# Editing a minibinder against septicolysin

Target, bacterial septicolysin (possibly one domain of it): MKLAEALVQRKAVKEKLERLKQRLCDNAKVQEGDRPNEDPTVLLREVDSTLTELETLTVRINRTNIATAMPDGSGTLMEAIARRDMLNLKRAILESVIDGAGPPRERWVMTRSEIKWRPTVDVAQVQKEIDALAKAYRELDTQIQAVNWTAELAE

Starting design, a 69-residue minibinder: GEELDEDGLTARERARIREYARRIEAILDRGPESPRFTPEMLEAMRELWRRVKAQRSPDLGKAFLEYLQ

Here is the predicted structure of the unmutated complex.
């Protein structure tokens, strides 16, 4: 199967585990004299089976990311994913910086008009960097997605 | 009480599957709103969606939709 198909499958397995967890929690105790709506022993076996599936997918995805080279010769798919994720993390950090450099969020801002706040960063320059990071993220993400749809999932 | 259909799905689960399918098919039919996906990737996604849709899994539907977004 393609790496992209495996990524979708892994996410679906994680969703299934979350639903199984919720069903287990709903059936973990009952009022005395009652019985659970679903057998917790059956649900626990499904959890174990699903965890084995998730482990297998996770290992195979990781092996594929390490073994797959980016077409531009920049390194492995694993390294490209890390770089993409750092571009997004930096963008999010800088967006938080701009939010913190703005006017106070309090509804009473005008009751504190004698106290002035000023940014200690060049907000316009930080915004330009945010825009550049967003563009770089989208470009790298498109390259990664293209590789995800051509790479075969390793054993 | 919710009864299961022949595939073991509740009415709520069937409704979720239909809603995910509607949203996924709208994205795939409209084509890329951004350059995130090439035409070749979209065609591969349409083929995968046909296989995934046949499984009638709300978890796969949700996972596929989140992948597209």
């Amino acid at each position: 199967m393609k790496l992209a198909e495996a990524l979708v499958q892994r996410k679906a397995v994680k969703e299934k585990l979350e639903r199984l967890k919720q069903r287990l929690c709903d059936n973990a105790k009952v009022q005395e004299g009652d019985r659970p709506n679903e057998d917790p022993t059956v649900l626990l076996r499904e959890v174990d089976s699903t965890l084995t599936e998730l482990e297998t997918l996770t290992v195979r995805i990781n092996r594929t990311n390490i073994a797959t080279a980016m077409p531009d010769g920049s390194g492995t798919l694993m390294e490209a994913i890390a770089r993409r994720d750092m571009l997004n993390l930096k963008r999010a950090i800088l967006e938080s910086v701009i939010d913190g450099a703005g006017p106070p969020r309090e509804r009473w801002v005008m009751t504190r008009s004698e106290i002035k706040w000023r940014p200690t960063v060049d907000v316009a320059q930080v915004q330009k960097e945010i825009d550049a990071l967003a563009k770089a993220y989208r470009e790298l993400d498109t390259q990664i997605q293209a590789v995800n749809w051509t790479a075969e999932l390793a054993e | 009480g919710e009864e299961l259909d022949e595939d073991g799905l509740t009415a709520r689960e069937r409704a979720r599957i239909r809603e995910y399918a509607r949203r996924i098919e709208a994205i795939l039919d409209r084509g890329p709103e951004s350059p995130r996906f090439t035409p070749e990737m979209l065609e591969a996604m349409r083929e995968l969606w046909r296989r995934v849709k046949a499984q009638r899994s709300p978890d796969l539907g949700k996972a596929f939709l989140e992948y597209l977004q």

The site spanned two helical stretches of the target. One presented V8 and A12 among the charged E5, K11, E15, K16 and R19, and the other presented Q145, A146 and W149. The binder met this surface mainly with its second and third helices.

All structures and changes in binding were computed, and none was measured in the laboratory. Each variant was made from the best design so far, the incumbent, and compared with it. Residues below belong to the binder unless identified as the target's.

(1) M45L with D59Q reduced predicted binding. M45 in helix 2 had rested on target W149, while D59 in helix 3 had touched target A12, E15 and K16 and formed a salt bridge with target R19. The variant could not be placed reliably. Losing the charge pair was a plausible cause, although the branched leucine may also have fitted poorly.

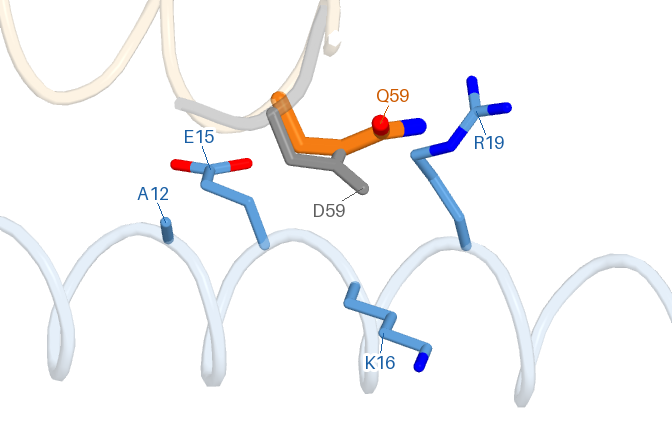
D59Q overlaid on the earlier pose, with the old side chain gray, the new one orange and target A12, E15, K16 and R19 blue. These views use one predicted model apiece and draw its polar contacts as dashes; the description keeps to bonds found in a majority of the models.

(2) L48R and A63D gave a large predicted loss. L48 in helix 2 had lain against target E5 and W149, and A63 in helix 3 against target K11 and A12. No dependable complex emerged. Both edits put charge into nonpolar packing positions, where shedding water was probably costly.

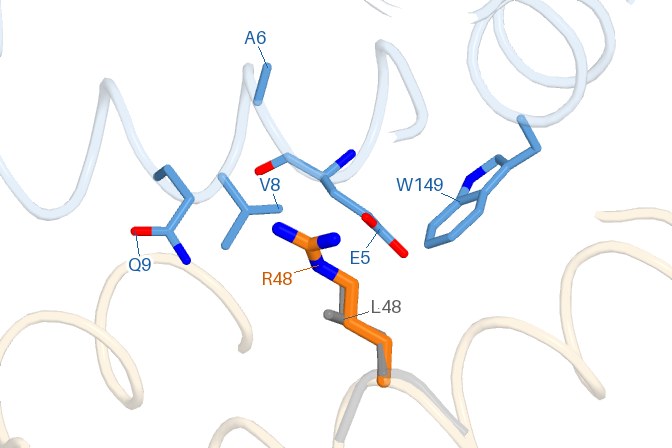
L48R overlaid on the earlier pose, with target E5, A6, V8, Q9 and W149.

(3) With P35S and A63R, the binder was much less likely to bind, by the model, and its placement became uncertain. The loop residue P35 had only grazed target T142, whereas A63 had sat directly against a target helix. Crowding by arginine was therefore the likelier cause, though the edits were not separated.

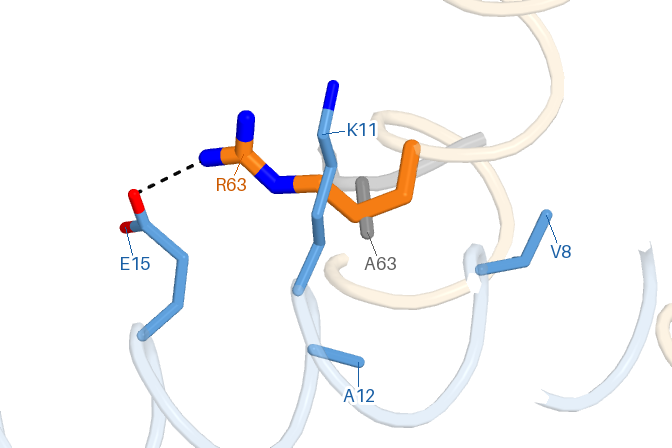
A63R with target V8, K11, A12 and E15.

(4) The M41L and L60V variant came out behind in the prediction. M41 in helix 2 had reached across target Q145, A146 and W149, and L60 in helix 3 had covered target A12. The new contacts were unresolved. Both replacements were hydrophobic, which suggested that reach or shape mattered at one or both positions.

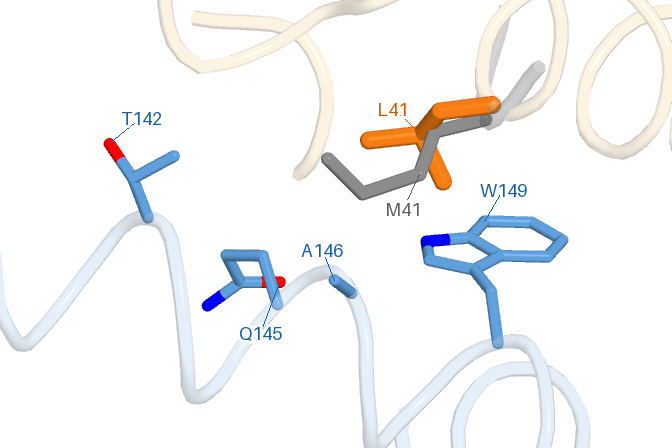
M41L with target T142, Q145, A146 and W149.

(5) R51K with G61H improved predicted binding, and this variant became the incumbent. In helix 2, lysine kept the salt bridge that arginine had made with target E5. Position 61 in helix 3 had no persistent target contact before or after, but Y67 gained one with target L7. Replacing a flexible glycine may have steadied the helix, although neither edit could be credited alone.

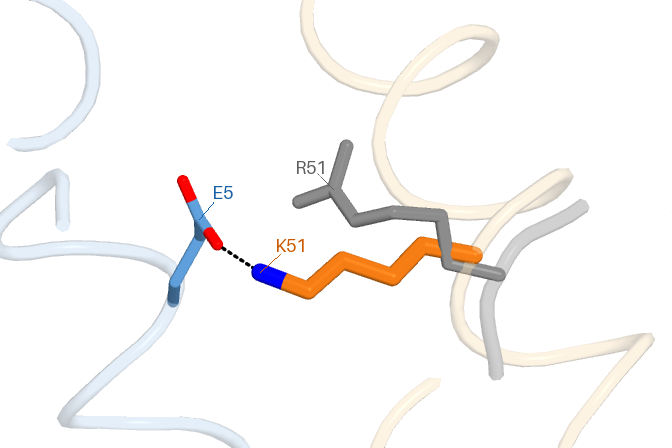
R51K with target E5.

(6) Y67R sharply reduced predicted binding. Near the end of helix 3, the tyrosine had nestled against target L7, V8 and W149 and hydrogen-bonded to target Q145 and W149. With arginine, the model found no convincing arrangement. A flexible, charged chain probably could not replace a flat ring bearing a hydroxyl group.

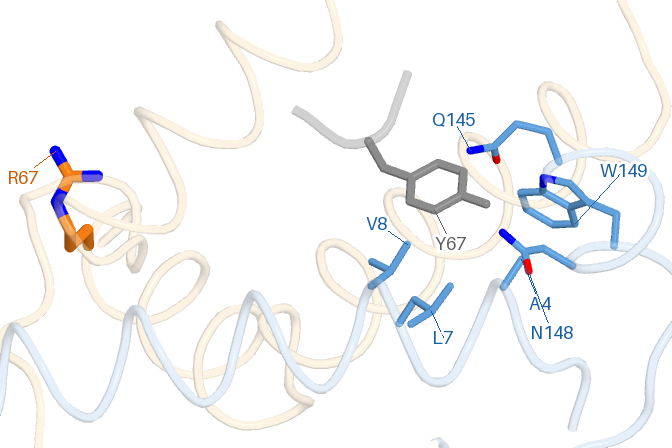
Y67R overlaid on the earlier pose, with target A4, L7, V8, Q145, N148 and W149.

(7) A44K and A63L left the design far behind in the prediction, without a trustworthy orientation. A44 in helix 2 had touched target W149, and A63 had fitted among target V8, K11 and A12. Leucine added bulk without charge, hinting at a size limit at position 63, but the lysine may have contributed.

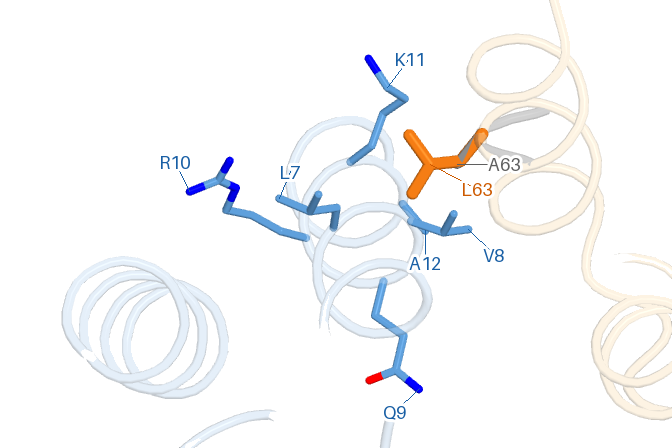
A63L overlaid on the earlier pose, with target L7, V8, Q9, R10, K11 and A12.

(8) The A63Y variant was predicted to bind much more weakly. The alanine's contacts with target V8, K11 and A12 gave way to an ill-defined complex. This single edit isolated position 63 and supported the inference that the helices approached closely enough there to admit a methyl group but exclude a ring.

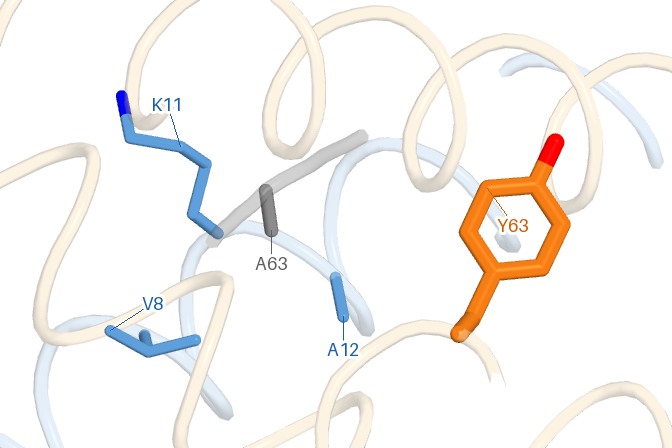
A63Y overlaid on the earlier pose, with target V8, K11 and A12.

(9) Combining L48H with L60W brought a large predicted loss. L48 had contacted target E5 and W149, and L60 had contacted target A12, but their replacements could not be located with confidence. Histidine may have been too polar for the first position, or tryptophan too large for the second.

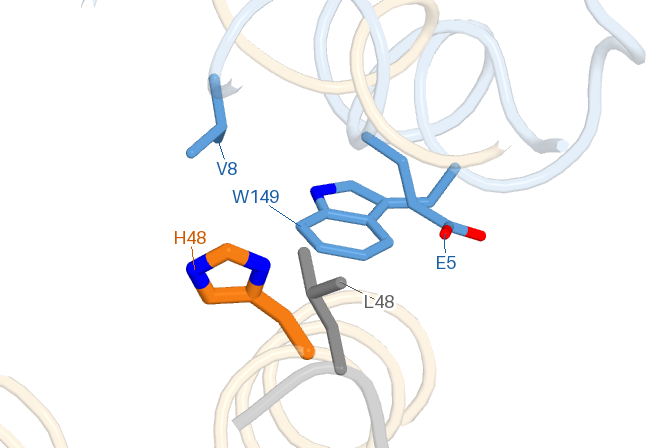
L48H overlaid on the earlier pose, with target E5, V8 and W149.

(10) M45F and E66F greatly reduced predicted binding and left the docking uncertain. M45 had leaned on target W149, while E66 in helix 3 had lain along target K11, near the like charge of target E15. Any relief of that repulsion was apparently outweighed, perhaps by the difficulty of accommodating rigid rings in place of flexible chains.

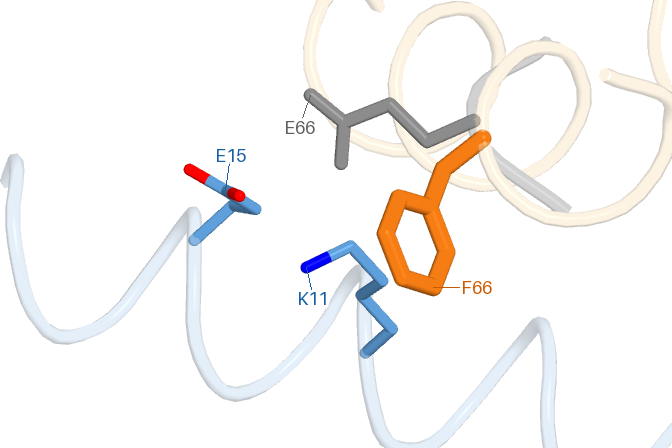
E66F with target K11 and E15.

(11) After K51Y and E66K, the model rated binding far less likely and offered no reliable geometry. Tyrosine removed the charge that had paired K51 with target E5. Lysine at position 66 might have attracted target E15, but it also put a positive charge beside target K11. Either edit could have explained the loss.

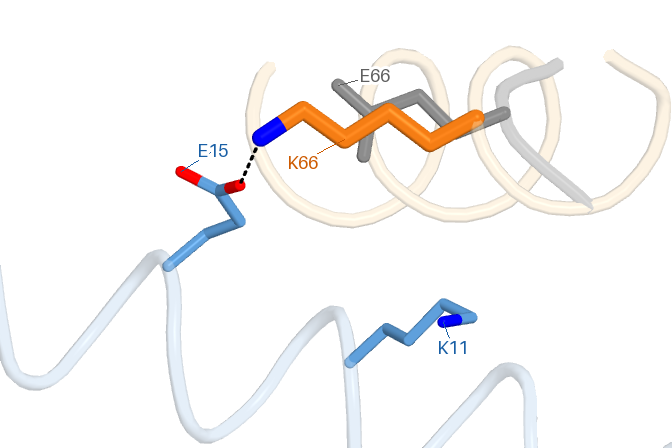
E66K with target K11 and E15.

(12) R36M and D59E gave a predicted gain, and both were carried forward. In the loop, R36 had paired with target D141 and touched target Q145, whereas methionine touched target T142. E59 kept the salt bridge to target R19 and added packing against it, possibly through its extra methylene group. Elsewhere, Y67 gained a hydrogen bond to target N148, while binder R16 came near the like-charged target R19.

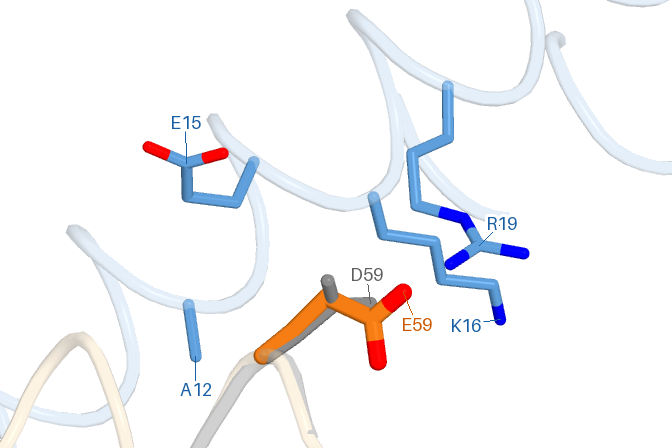
D59E with target A12, E15, K16 and R19.

(13) The M36R and A44P variant was predicted to bind more tightly and became the incumbent. The restored arginine lost methionine's contact with target T142 and made no lasting one of its own. Proline lay against target W149, as alanine had. These contacts did not explain the gain, particularly since proline often disrupts helices.

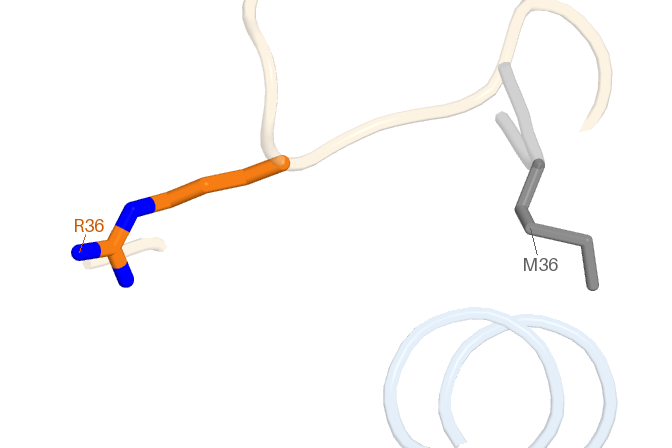
M36R, with the old binder overlaid on the new pose and no target residue close enough to draw.

(14) G31A came out ahead in the prediction and was retained. Neither residue at this helix 1 position held a contact with the target. Elsewhere, E40 gained contact with target T150, and E13 lost its salt bridge to target R19. Alanine restricts the backbone more than glycine, so the benefit may have arisen indirectly through the binder's fold.

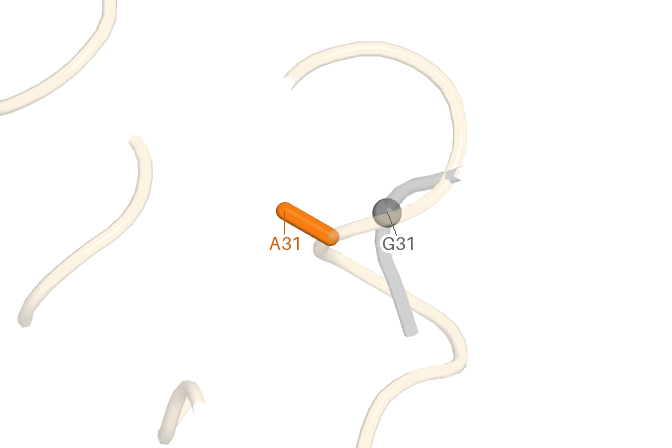
G31A, with no target residue close enough to draw.

(15) With M45F and Y67F, predicted binding fell steeply and the interface lost definition. Y67 had contacted target A4, L7, V8 and W149 and hydrogen-bonded to target Q145 and N148. Phenylalanine kept the ring but lacked the hydroxyl. However, M45F, beside target W149, had also appeared in variant 10, so the missing hydroxyl could not take the blame alone.

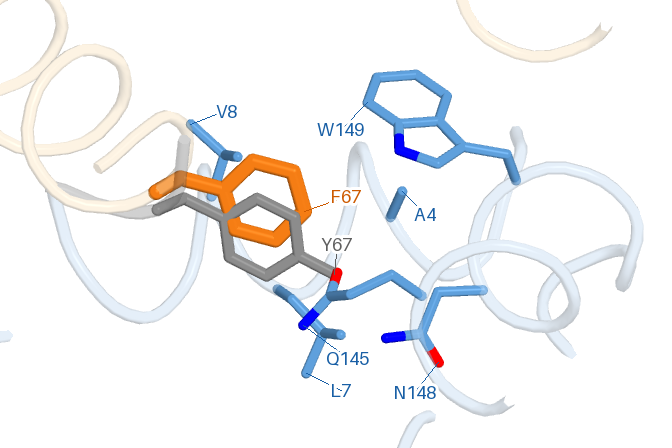
Y67F with target A4, L7, V8, Q145, N148 and W149.

(16) L48I with E66V reduced predicted binding. Isoleucine kept target E5 and W149 as neighbors but exchanged target V8 for target K2, and valine still touched target K11. L60 gained contacts with target V8 and Q9, and L68 with target W149, while E40 left target T150. The added contacts did not make a better design, perhaps because both beta-branched replacements were less suited to helices.

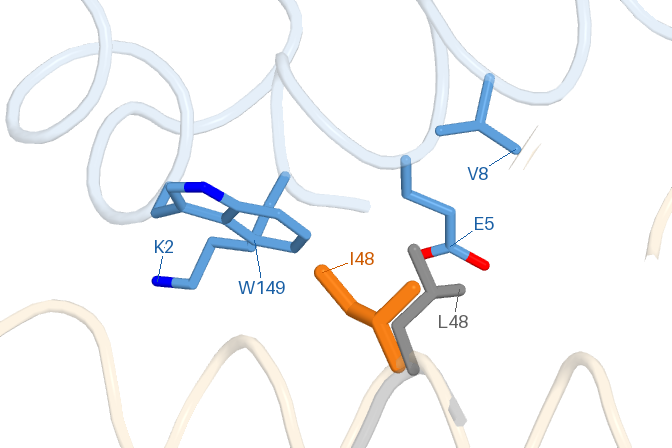
L48I with target K2, E5, V8 and W149.

(17) L48K and K62L made the design much less likely to bind, by the model, and no clear binding mode remained. L48 had lain among target E5, V8 and W149, and K62 in helix 3 had formed a salt bridge with target E15. The edits added charge to a largely nonpolar patch and removed it from an ion pair, and either may have been costly.

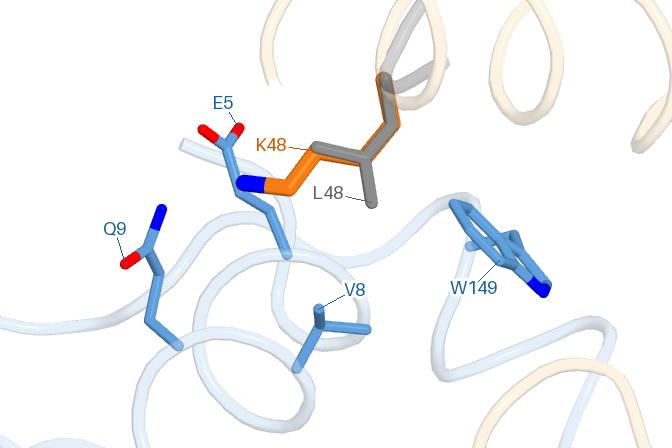
L48K overlaid on the earlier pose, with target E5, V8, Q9 and W149.

(18) A63W with Y67Q produced a large predicted loss and no credible complex. Tryptophan probably overfilled the space that alanine had occupied beside target V8, K11 and A12. Glutamine could in principle form hydrogen bonds, but it had no ring to cover target A4, L7, V8 and W149.

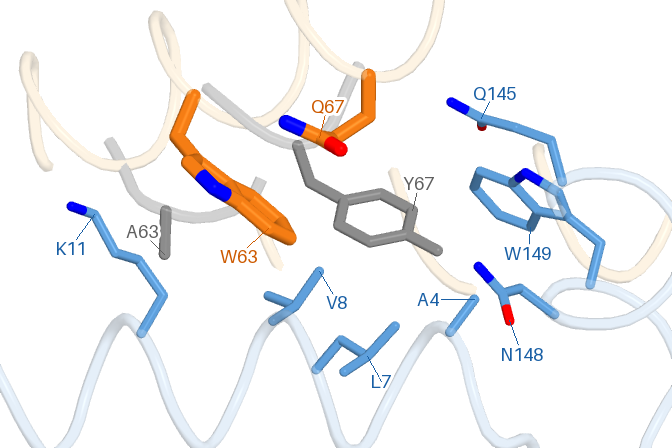
Y67Q and A63W with target A4, L7, V8, K11, Q145, N148 and W149.

The best design overall was variant 14: GEELDEDGLTARERARIREYARRIEAILDRAPESPRFTPEMLEPMRELWRKVKAQRSPELHKAFLEYLQ

It carried G31A, A44P, R51K, D59E and G61H, with position 36 restored to arginine. Its predicted binding was greatly improved over the start, and its interface was modelled with confidence.

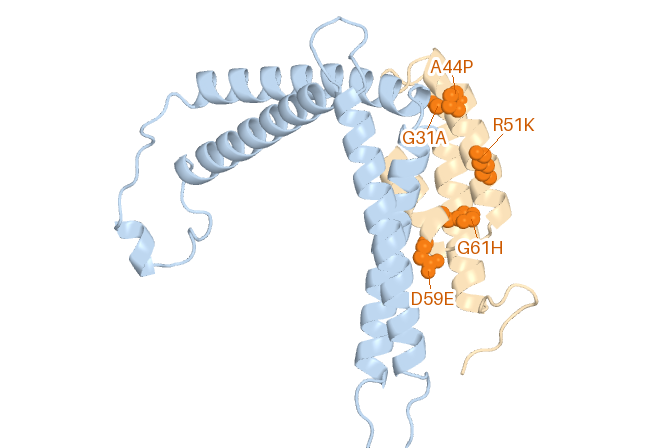
The final complex, with the target pale blue, the binder pale orange and side chains that differ from the start as orange spheres.

Against this target, the predictions favored a closely fitted nonpolar core around target V8, A12 and W149, supplied by M41, P44, M45, L48, L60, A63, F64 and Y67. Single edits gave the clearest evidence for a small residue at position 63 and for tyrosine at 67, where it combined ring packing with hydrogen bonds to target Q145 and N148. Paired edits suggested, less firmly, flexible methionines at 41 and 45 and leucines at 48 and 60.

Around that core, the favored design matched charges, pairing K51 with target E5, E59 with target R19 and K62 with target E15, while E66 lay along target K11. Away from the interface, replacing the helical glycines at 31 and 61 accompanied predicted gains. The predictions argued against bulk at 63, charged or polar residues at 48, phenylalanine at 45, replacement of Y67 and removal of the charges at 51, 59 and 62, although most of these changes were tested only alongside another edit.